# Side-chain chemistry at the interface between a minibinder and a winged helix regulator

A surface that mixes hydrophobic and charged side chains poses a double problem: a binder must cover the nonpolar groups without depriving the neighbouring charges of water or a partner. The site studied here, on a winged helix-turn-helix transcriptional regulator, presented such a mixture across helices, strands and loops. All structures were predicted, and every outcome was computed from those models rather than measured.

Target sequence: MKKIKYGAFCELYGKSLRNRALEYVLELNRLDFAVGDLAREIGISRPKAYQIIGELEKEELVRKSRIVGGTQLYVLNETDGRVKILRKAFRECLKSVMEYHEAGKIALSA

Starting 74-residue minibinder: NEKEKEEIKAYKTKLELIPLLRKVNWLIYEKKMGIEDYEKVLKISEKAINAGTEEEFKKLIKELEKLLEKIEKQ

The two are predicted to dock like this:
């Protein structure tokens, strides 16, 4: 068993499976994905992953991209203004972790 | 058919980027990656995502792997 590992985005916006799935999609930097791969990579059941991605699609935060080998792929709905905000928020969350780490290094060396 | 086979191969090749992107996040949370290195990693990953050929993609993947190994060993 693997515990679900929540990153900085989830730490800020909430530790939910929905937010962890969003975080995974943001980590892919607009690469499209299969829902089954998302389920495996973040450690949730395939039915739960399909439920979450279905909800995100209904909200237009992700969209269907293409079918490859009979598998439907999904991607961030990059034209949506909320997705643009989410991408920026995610990157800023990661940068703040690195800035905190760098500040700690400077304080220790002083 | 041939077109579908090429699309599957191209997608499977792009899947090689996923574990590297996850390793980037791991290195950030393990306090091994700084902002300067993160910016380099982002630039390479974006080029790889937008690569027009498999050869270009594989070259960028190797470059990213080498950079991540260097960062991990610091």
């Amino acid at each position: 068993m693997k515990k679900i590992k929540y990153g900085a985005f989830c730490e800020l916006y909430g530790k939910s499976l929905r937010n962890r799935a969003l975080e995974y999609v943001l980590e892919l930097n607009r690469l499209d994905f299969a829902v089954g791969d998302l389920a495996r990579e973040i450690g949730i059941s395939r039915p739960k992953a399909y439920q979450i991605i279905g909800e995100l699609e209904k909200e237009e935060l992700v969209r269907k991209s293409r079918i490859v080998g009979g598998t439907q792929l999904y991607v961030l709905n990059e034209t949506d203004g909320r997705v643009k905000i989410l991408r920026k928020a995610f990157r800023e969350c990661l940068k703040s972790v690195m800035e905190y780490h760098e500040a700690g290094k400077i304080a220790l060396s002083a | 058919n041939e077109k579908e086979k090429e699309e599957i191969k191209a997608y499977k090749t792009k899947l090689e980027l996923i574990p590297l992107l996850r390793k980037v996040n791991w290195l950030i949370y393990e306090k091994k990656m700084g902002i300067e290195d993160y910016e380099k990693v982002l630039k390479i990953s974006e080029k790889a995502i937008n690569a027009g050929t498999e050869e270009e993609f594989k070259k960028l993947i190797k470059e990213l792997e080498k950079l991540l190994e260097k960062i991990e060993k610091q």

Initially, the binder's first helix ran from target V68 and L73, past L28 and L31, to L94, V97 and M98, where its second helix also made contact. Each candidate carried one or two swaps in the binder and was compared with the current lead, which began as the starting design.

## 1. I18M/Y38M

The I18M/Y38M candidate was expected to reduce affinity. Binder I18 had rested against target L28 and L31, and binder Y38 against target L94 and M98. With both methionines, no reliable binding arrangement emerged. Flexible chains may have filled these spaces poorly, but neither swap could be blamed individually.

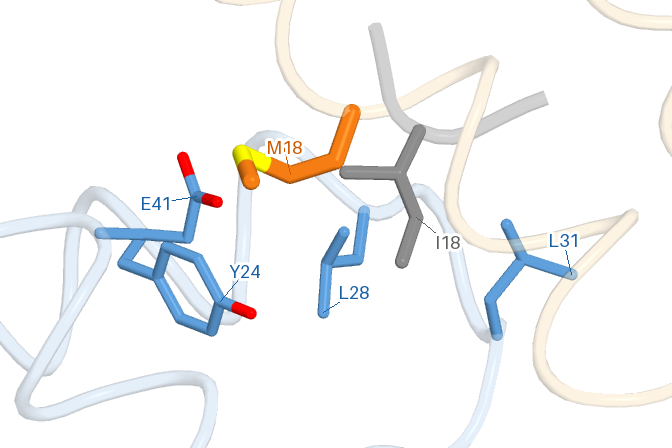
The I18M swap beside target Y24, L28, L31 and E41, with the old side chain in gray, the new one in orange and target residues in blue. Only one of the repeated predictions is pictured each time, with dashes for its possible hydrogen bonds; a bond that most other predictions lack is treated as absent in the text.

## 2. K14Q/K31G

Combining K14Q with K31G was expected to enhance affinity greatly. Binder K14 had only grazed target L31, whereas glutamine settled against it and hydrogen-bonded to target D32 and R66. An amide both donates and accepts hydrogen bonds, which suits oppositely charged neighbours. In the binder's loop, G31 gave up the lysine's contacts with target H101 and made a backbone hydrogen bond to target K105, while the backbone of binder Y29 engaged H101.

Removing positive charge near basic target residues may also have helped, although the swaps' contributions could not be separated. Both were carried forward in the new lead.

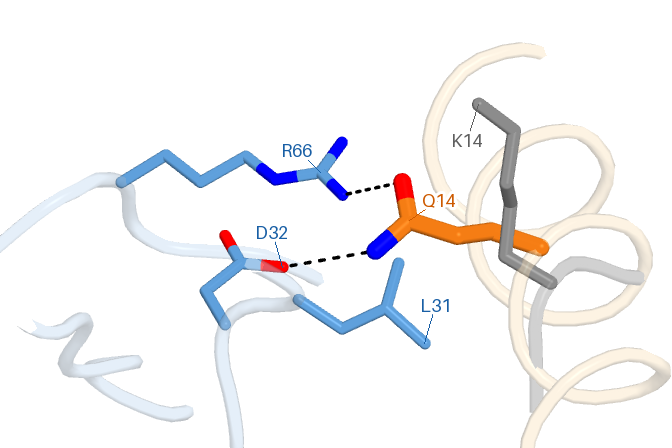
The K14Q swap with target L31, D32 and R66.

## 3. Y11F/I35P

Y11F/I35P was expected to reduce affinity. Binder F11 preserved the tyrosine's contacts with target V68 and L73, while binder P35 kept target M98 but lost E99. Binder Q14 also lost its hydrogen bond to target D32. The shorter reach of proline was a plausible cause, though the missing tyrosine hydroxyl could not be excluded.

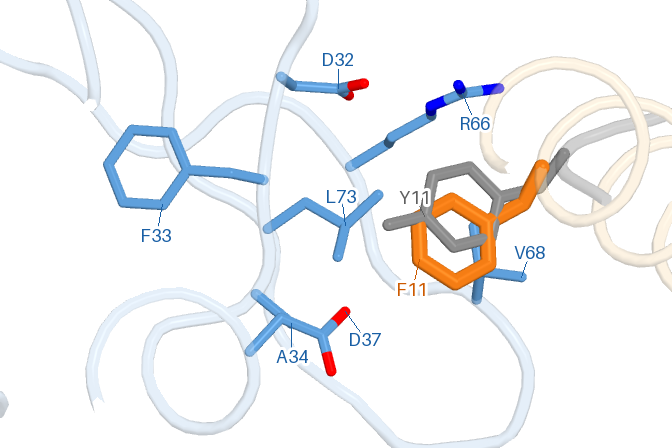
The Y11F swap with nearby target residues, including D37, V68 and L73.

## 4. E46D

With E46D, expected affinity was essentially unchanged. Binder E46 had hydrogen-bonded to target N29 and formed salt bridges with target R30 and R87. The shorter aspartate retained N29 and R30 but not R87, suggesting that this last pairing was dispensable. The swap was not kept.

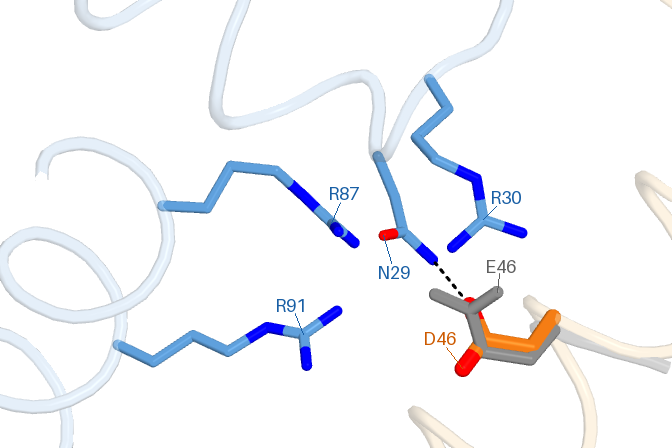
The E46D swap with target N29, R30, R87 and R91.

## 5. Y29V

Y29V was expected to reduce affinity. Binder Y29 had lain against target A8 and V97 and hydrogen-bonded to the A8 backbone. Valine retained only the backbone bond to target H101, which requires no particular side chain. The position apparently benefited from the tyrosine's reach, ring and hydroxyl.

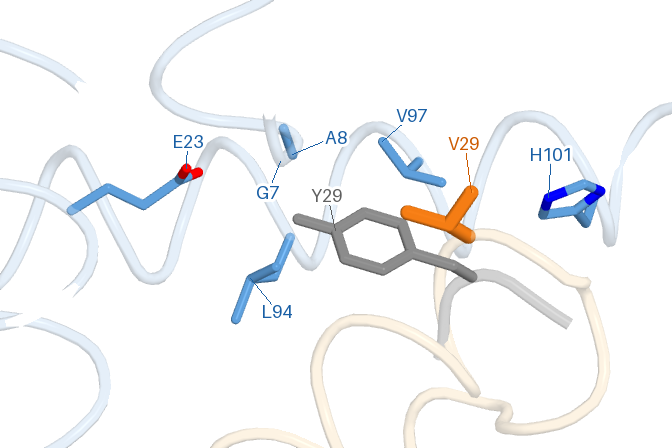
The Y29V swap with nearby target residues, including A8, V97 and H101.

## 6. I28K

A large reduction in affinity was expected from I28K. Binder I28 had nestled among target L94, V97 and M98; lysine still met L94 and M98 but lost V97. Placing a charge in this hydrophobic patch probably carried a desolvation cost, and the hydrogen bond from binder Y29 to target A8 also disappeared.

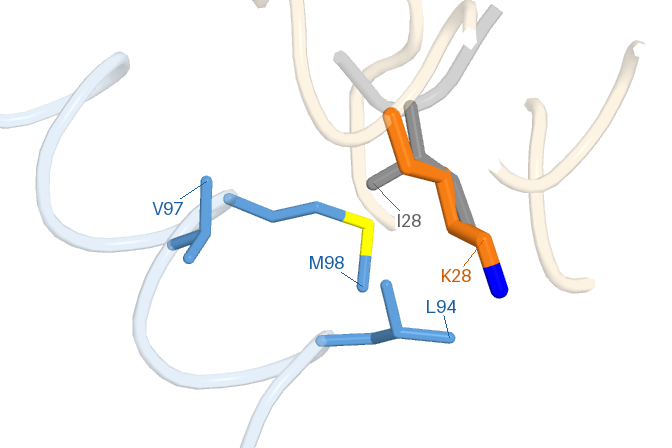
The I28K swap with target L94, V97 and M98.

## 7. E4D/I18K

E4D/I18K was expected to leave affinity about the same. Binder position 4 made no persistent contact with either residue. Binder K18 kept the isoleucine's contact with target L28, added L31, and formed salt bridges with target D37 and E41, but also approached the like-charged target R40. That repulsion, with contacts lost by binder I8, Y11 and Q14, may have offset the gains. Neither swap was retained.

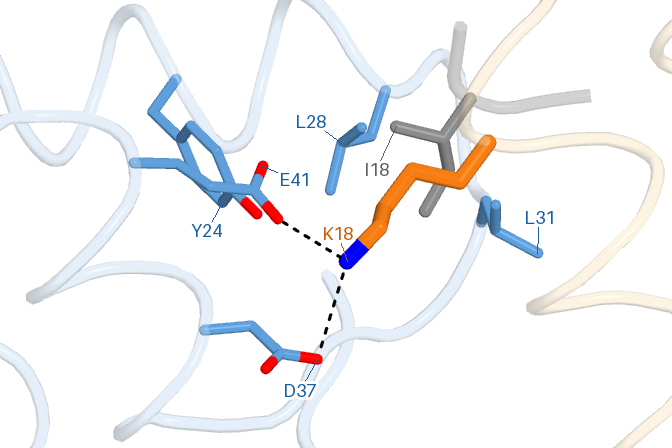
The I18K swap with target Y24, L28, L31, D37 and E41.

## 8. I28F

I28F was expected to reduce affinity sharply. Isoleucine had fitted against target L94, V97 and M98, but the phenylalanine candidate could not be placed on the target with confidence. Together with I28K, this suggested that the patch required a compact shape as well as nonpolar character.

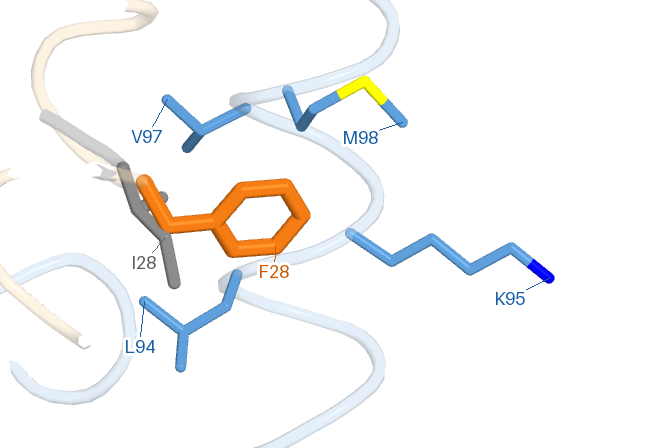
The I28F swap with target L94, K95, V97 and M98.

## 9. Y29A/I35F

For Y29A/I35F, the expectation was a large reduction in affinity. Binder A29 lost the tyrosine's interactions with target A8 and V97, while binder F35 added target K95 to the existing M98 and E99 contacts. The missing tyrosine probably contributed, as with Y29V, but phenylalanine may have added its own penalty.

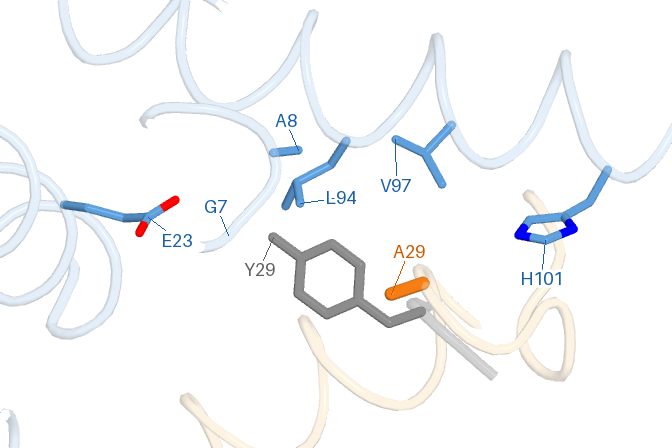
The Y29A swap with nearby target residues, including A8, V97 and H101.

## 10. Y29S/M33Y

Y29S/M33Y was expected to reduce affinity substantially. Binder S29 merely brushed target K5 and H101, its hydroxyl evidently too close to the backbone to replace that of tyrosine. Binder Y33 met target M98 more fully than methionine had, yet any benefit was insufficient to rescue the pair.

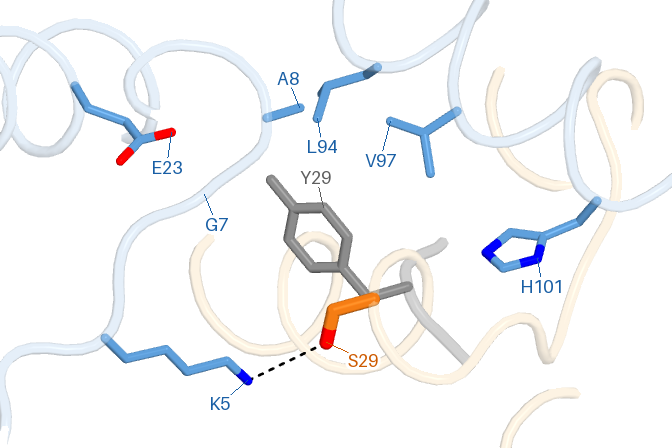
The Y29S swap with nearby target residues, including K5, A8, V97 and H101.

## 11. I35P/Y38F

Pairing I35P with Y38F was expected to reduce affinity. Binder F38 preserved the ring contacts with target L94 and M98. Binder P35, however, exchanged close contact with target M98 and E99 for glancing approaches to M98 and E102. The contacts pointed to proline, although it was never tested alone.

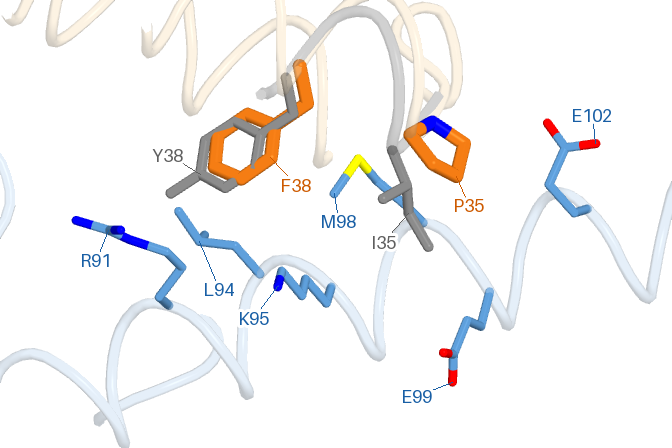
The Y38F and I35P swaps with nearby target residues, including L94, M98, E99 and E102.

## 12. R22N

R22N was expected to reduce affinity. Binder R22 had formed a salt bridge with target E41, whereas the short, neutral asparagine found no lasting partner. New hydrogen bonds elsewhere apparently did not compensate for the lost charge pair.

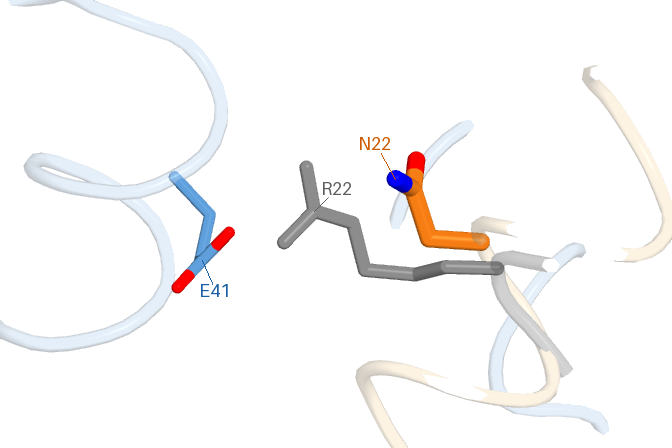
The R22N swap with target E41.

## 13. Y11D

A reduction in affinity was expected for Y11D. The binder's tyrosine had covered target V68 and L73, while aspartate scarcely reached V68. Nearby, binder Q14 lost target L31 and R66. A small carboxylate seemed a poor substitute for a ring over these nonpolar strand residues.

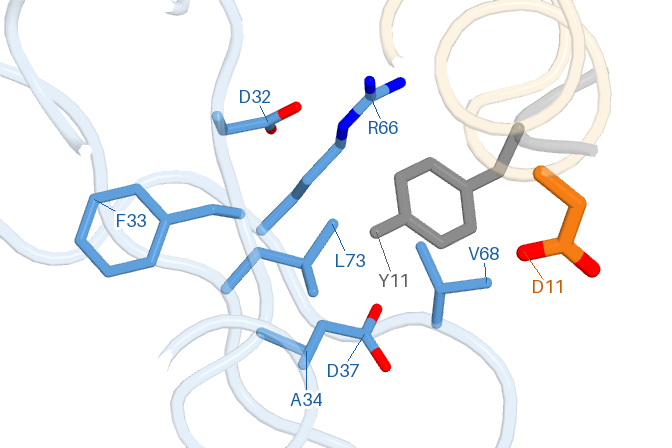
The Y11D swap with nearby target residues, including D37, V68 and L73.

## 14. Q14N/M33F

Q14N/M33F was expected to reduce affinity markedly. Binder N14 hydrogen-bonded to the side chain and backbone of target D32 but lost the glutamine's contacts with target L31 and R66. Binder F33, like methionine, only skimmed target M98. The shorter amide offered a likely explanation, although an effect of phenylalanine on the loop remained possible.

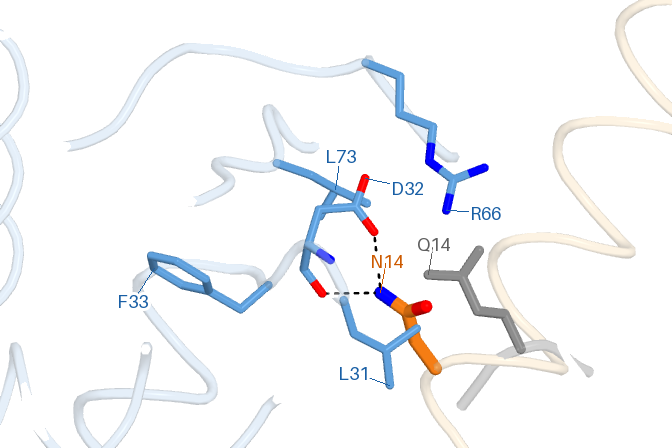
The Q14N swap with target L31, D32, F33, R66 and L73.

## 15. I8T

I8T produced no appreciable change in expected affinity. Binder I8 had touched target G69, and threonine touched the adjacent V68 instead. This edge of the interface appeared to tolerate a smaller, more polar branched residue. The lead kept isoleucine.

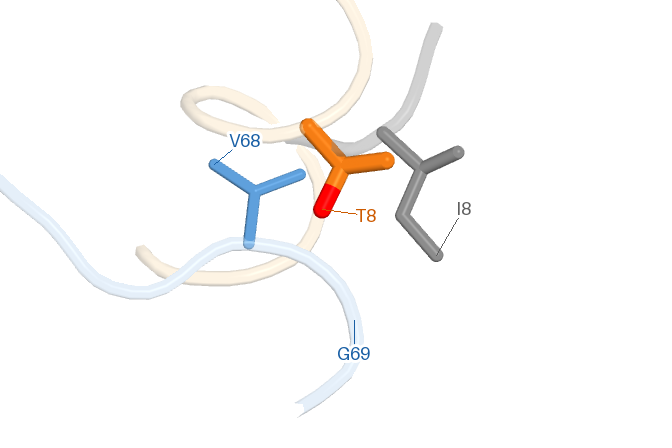
The I8T swap with target V68 and G69.

## 16. L21I

L21I was expected to reduce affinity. Binder L21 had leaned on target L28, whereas isoleucine met target E27, and binder I49 lost contact with target N29. Since the side chains are isomers, the position of the branch probably mattered for reaching the nonpolar partner.

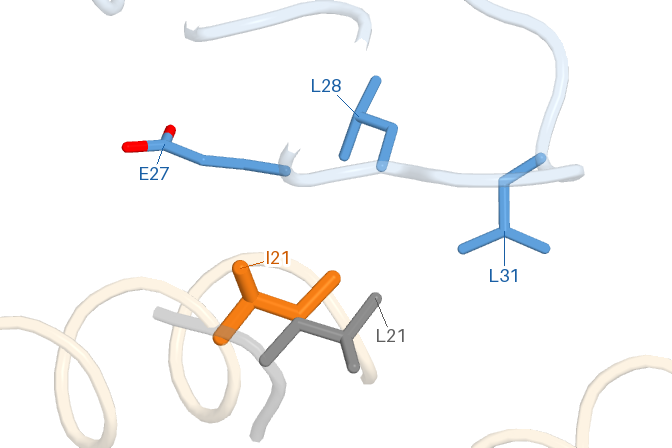
The L21I swap with target E27, L28 and L31.

## 17. N50D

N50D was expected to enhance affinity. Binder N50 had made only marginal contact with target R30, but aspartate formed a salt bridge with it. Adding a complementary charge with little change in size was the likely benefit. Elsewhere, binder N25 gained a hydrogen bond to target E27, and binder Q14 lost its bond to target D32. This candidate became the current lead.

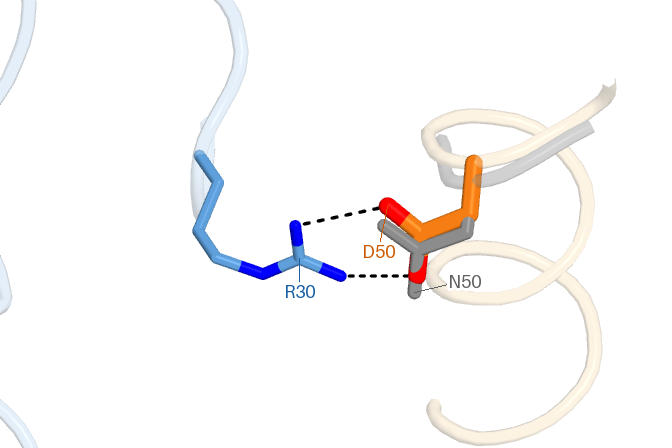
The N50D swap with target R30.

## 18. M33A/I35F

M33A/I35F was expected to reduce affinity considerably. Binder position 33 remained marginal to target M98, while binder F35 gained target K95 and lost E99. Binder N25 also parted from target E27. These changes did not readily explain the size of the effect, and neither swap was isolated.

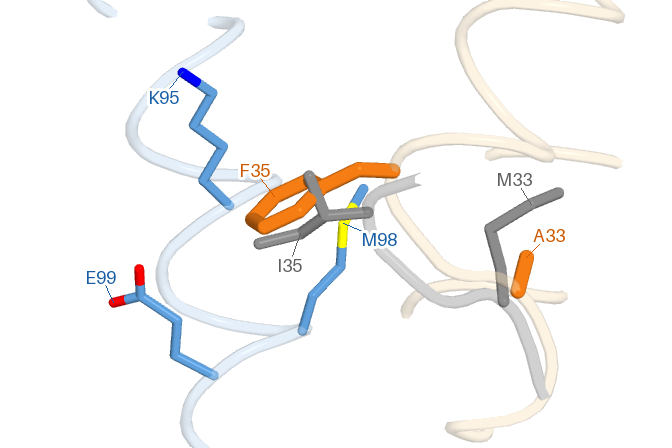
The I35F and M33A swaps with target K95, M98 and E99.

## The final design

The best design carried K14Q/K31G/N50D. Its interface was predicted with confidence, and its expected affinity was far above that of the starting design.

Final sequence: NEKEKEEIKAYKTQLELIPLLRKVNWLIYEGKMGIEDYEKVLKISEKAIDAGTEEEFKKLIKELEKLLEKIEKQ

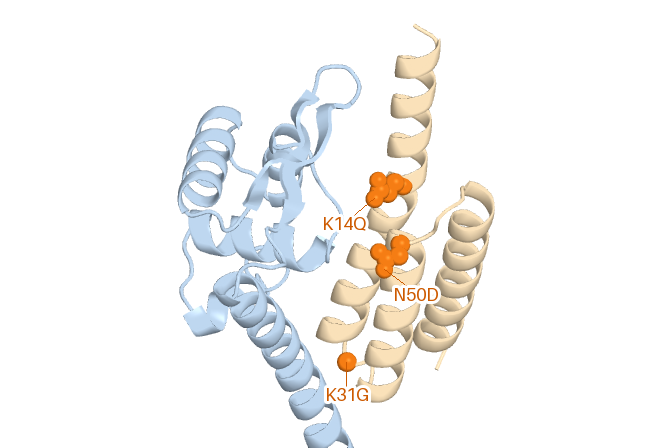
The final complex, with the target in pale blue, the binder in pale orange and side chains that differ from the start as orange spheres.

## What the predictions favored

The predictions favored nonpolar contacts of specific shape: binder I28 against target L94, V97 and M98, binder L21 against target L28, and binder Y29 reaching target A8 and V97. An aromatic ring suited binder position 11, over target V68 and L73. Binder I35 and Y38 covered target M98, although the evidence for both came only from paired swaps.

Around these contacts, the models favored complementary polar groups: binder R22 opposite target E41, binder D50 opposite target R30 and, as a jointly introduced pair, binder Q14 near target R66 with G31 in the loop. Binder positions 4, 8, 18 and 46 tolerated some variation.

The predictions argued against charge or aromatic bulk at binder position 28, small residues at 29, aspartate at 11, altered branching at 21 and loss of the long basic side chain at 22. More tentatively, they disfavored a shorter amide at 14 and proline or phenylalanine at 35.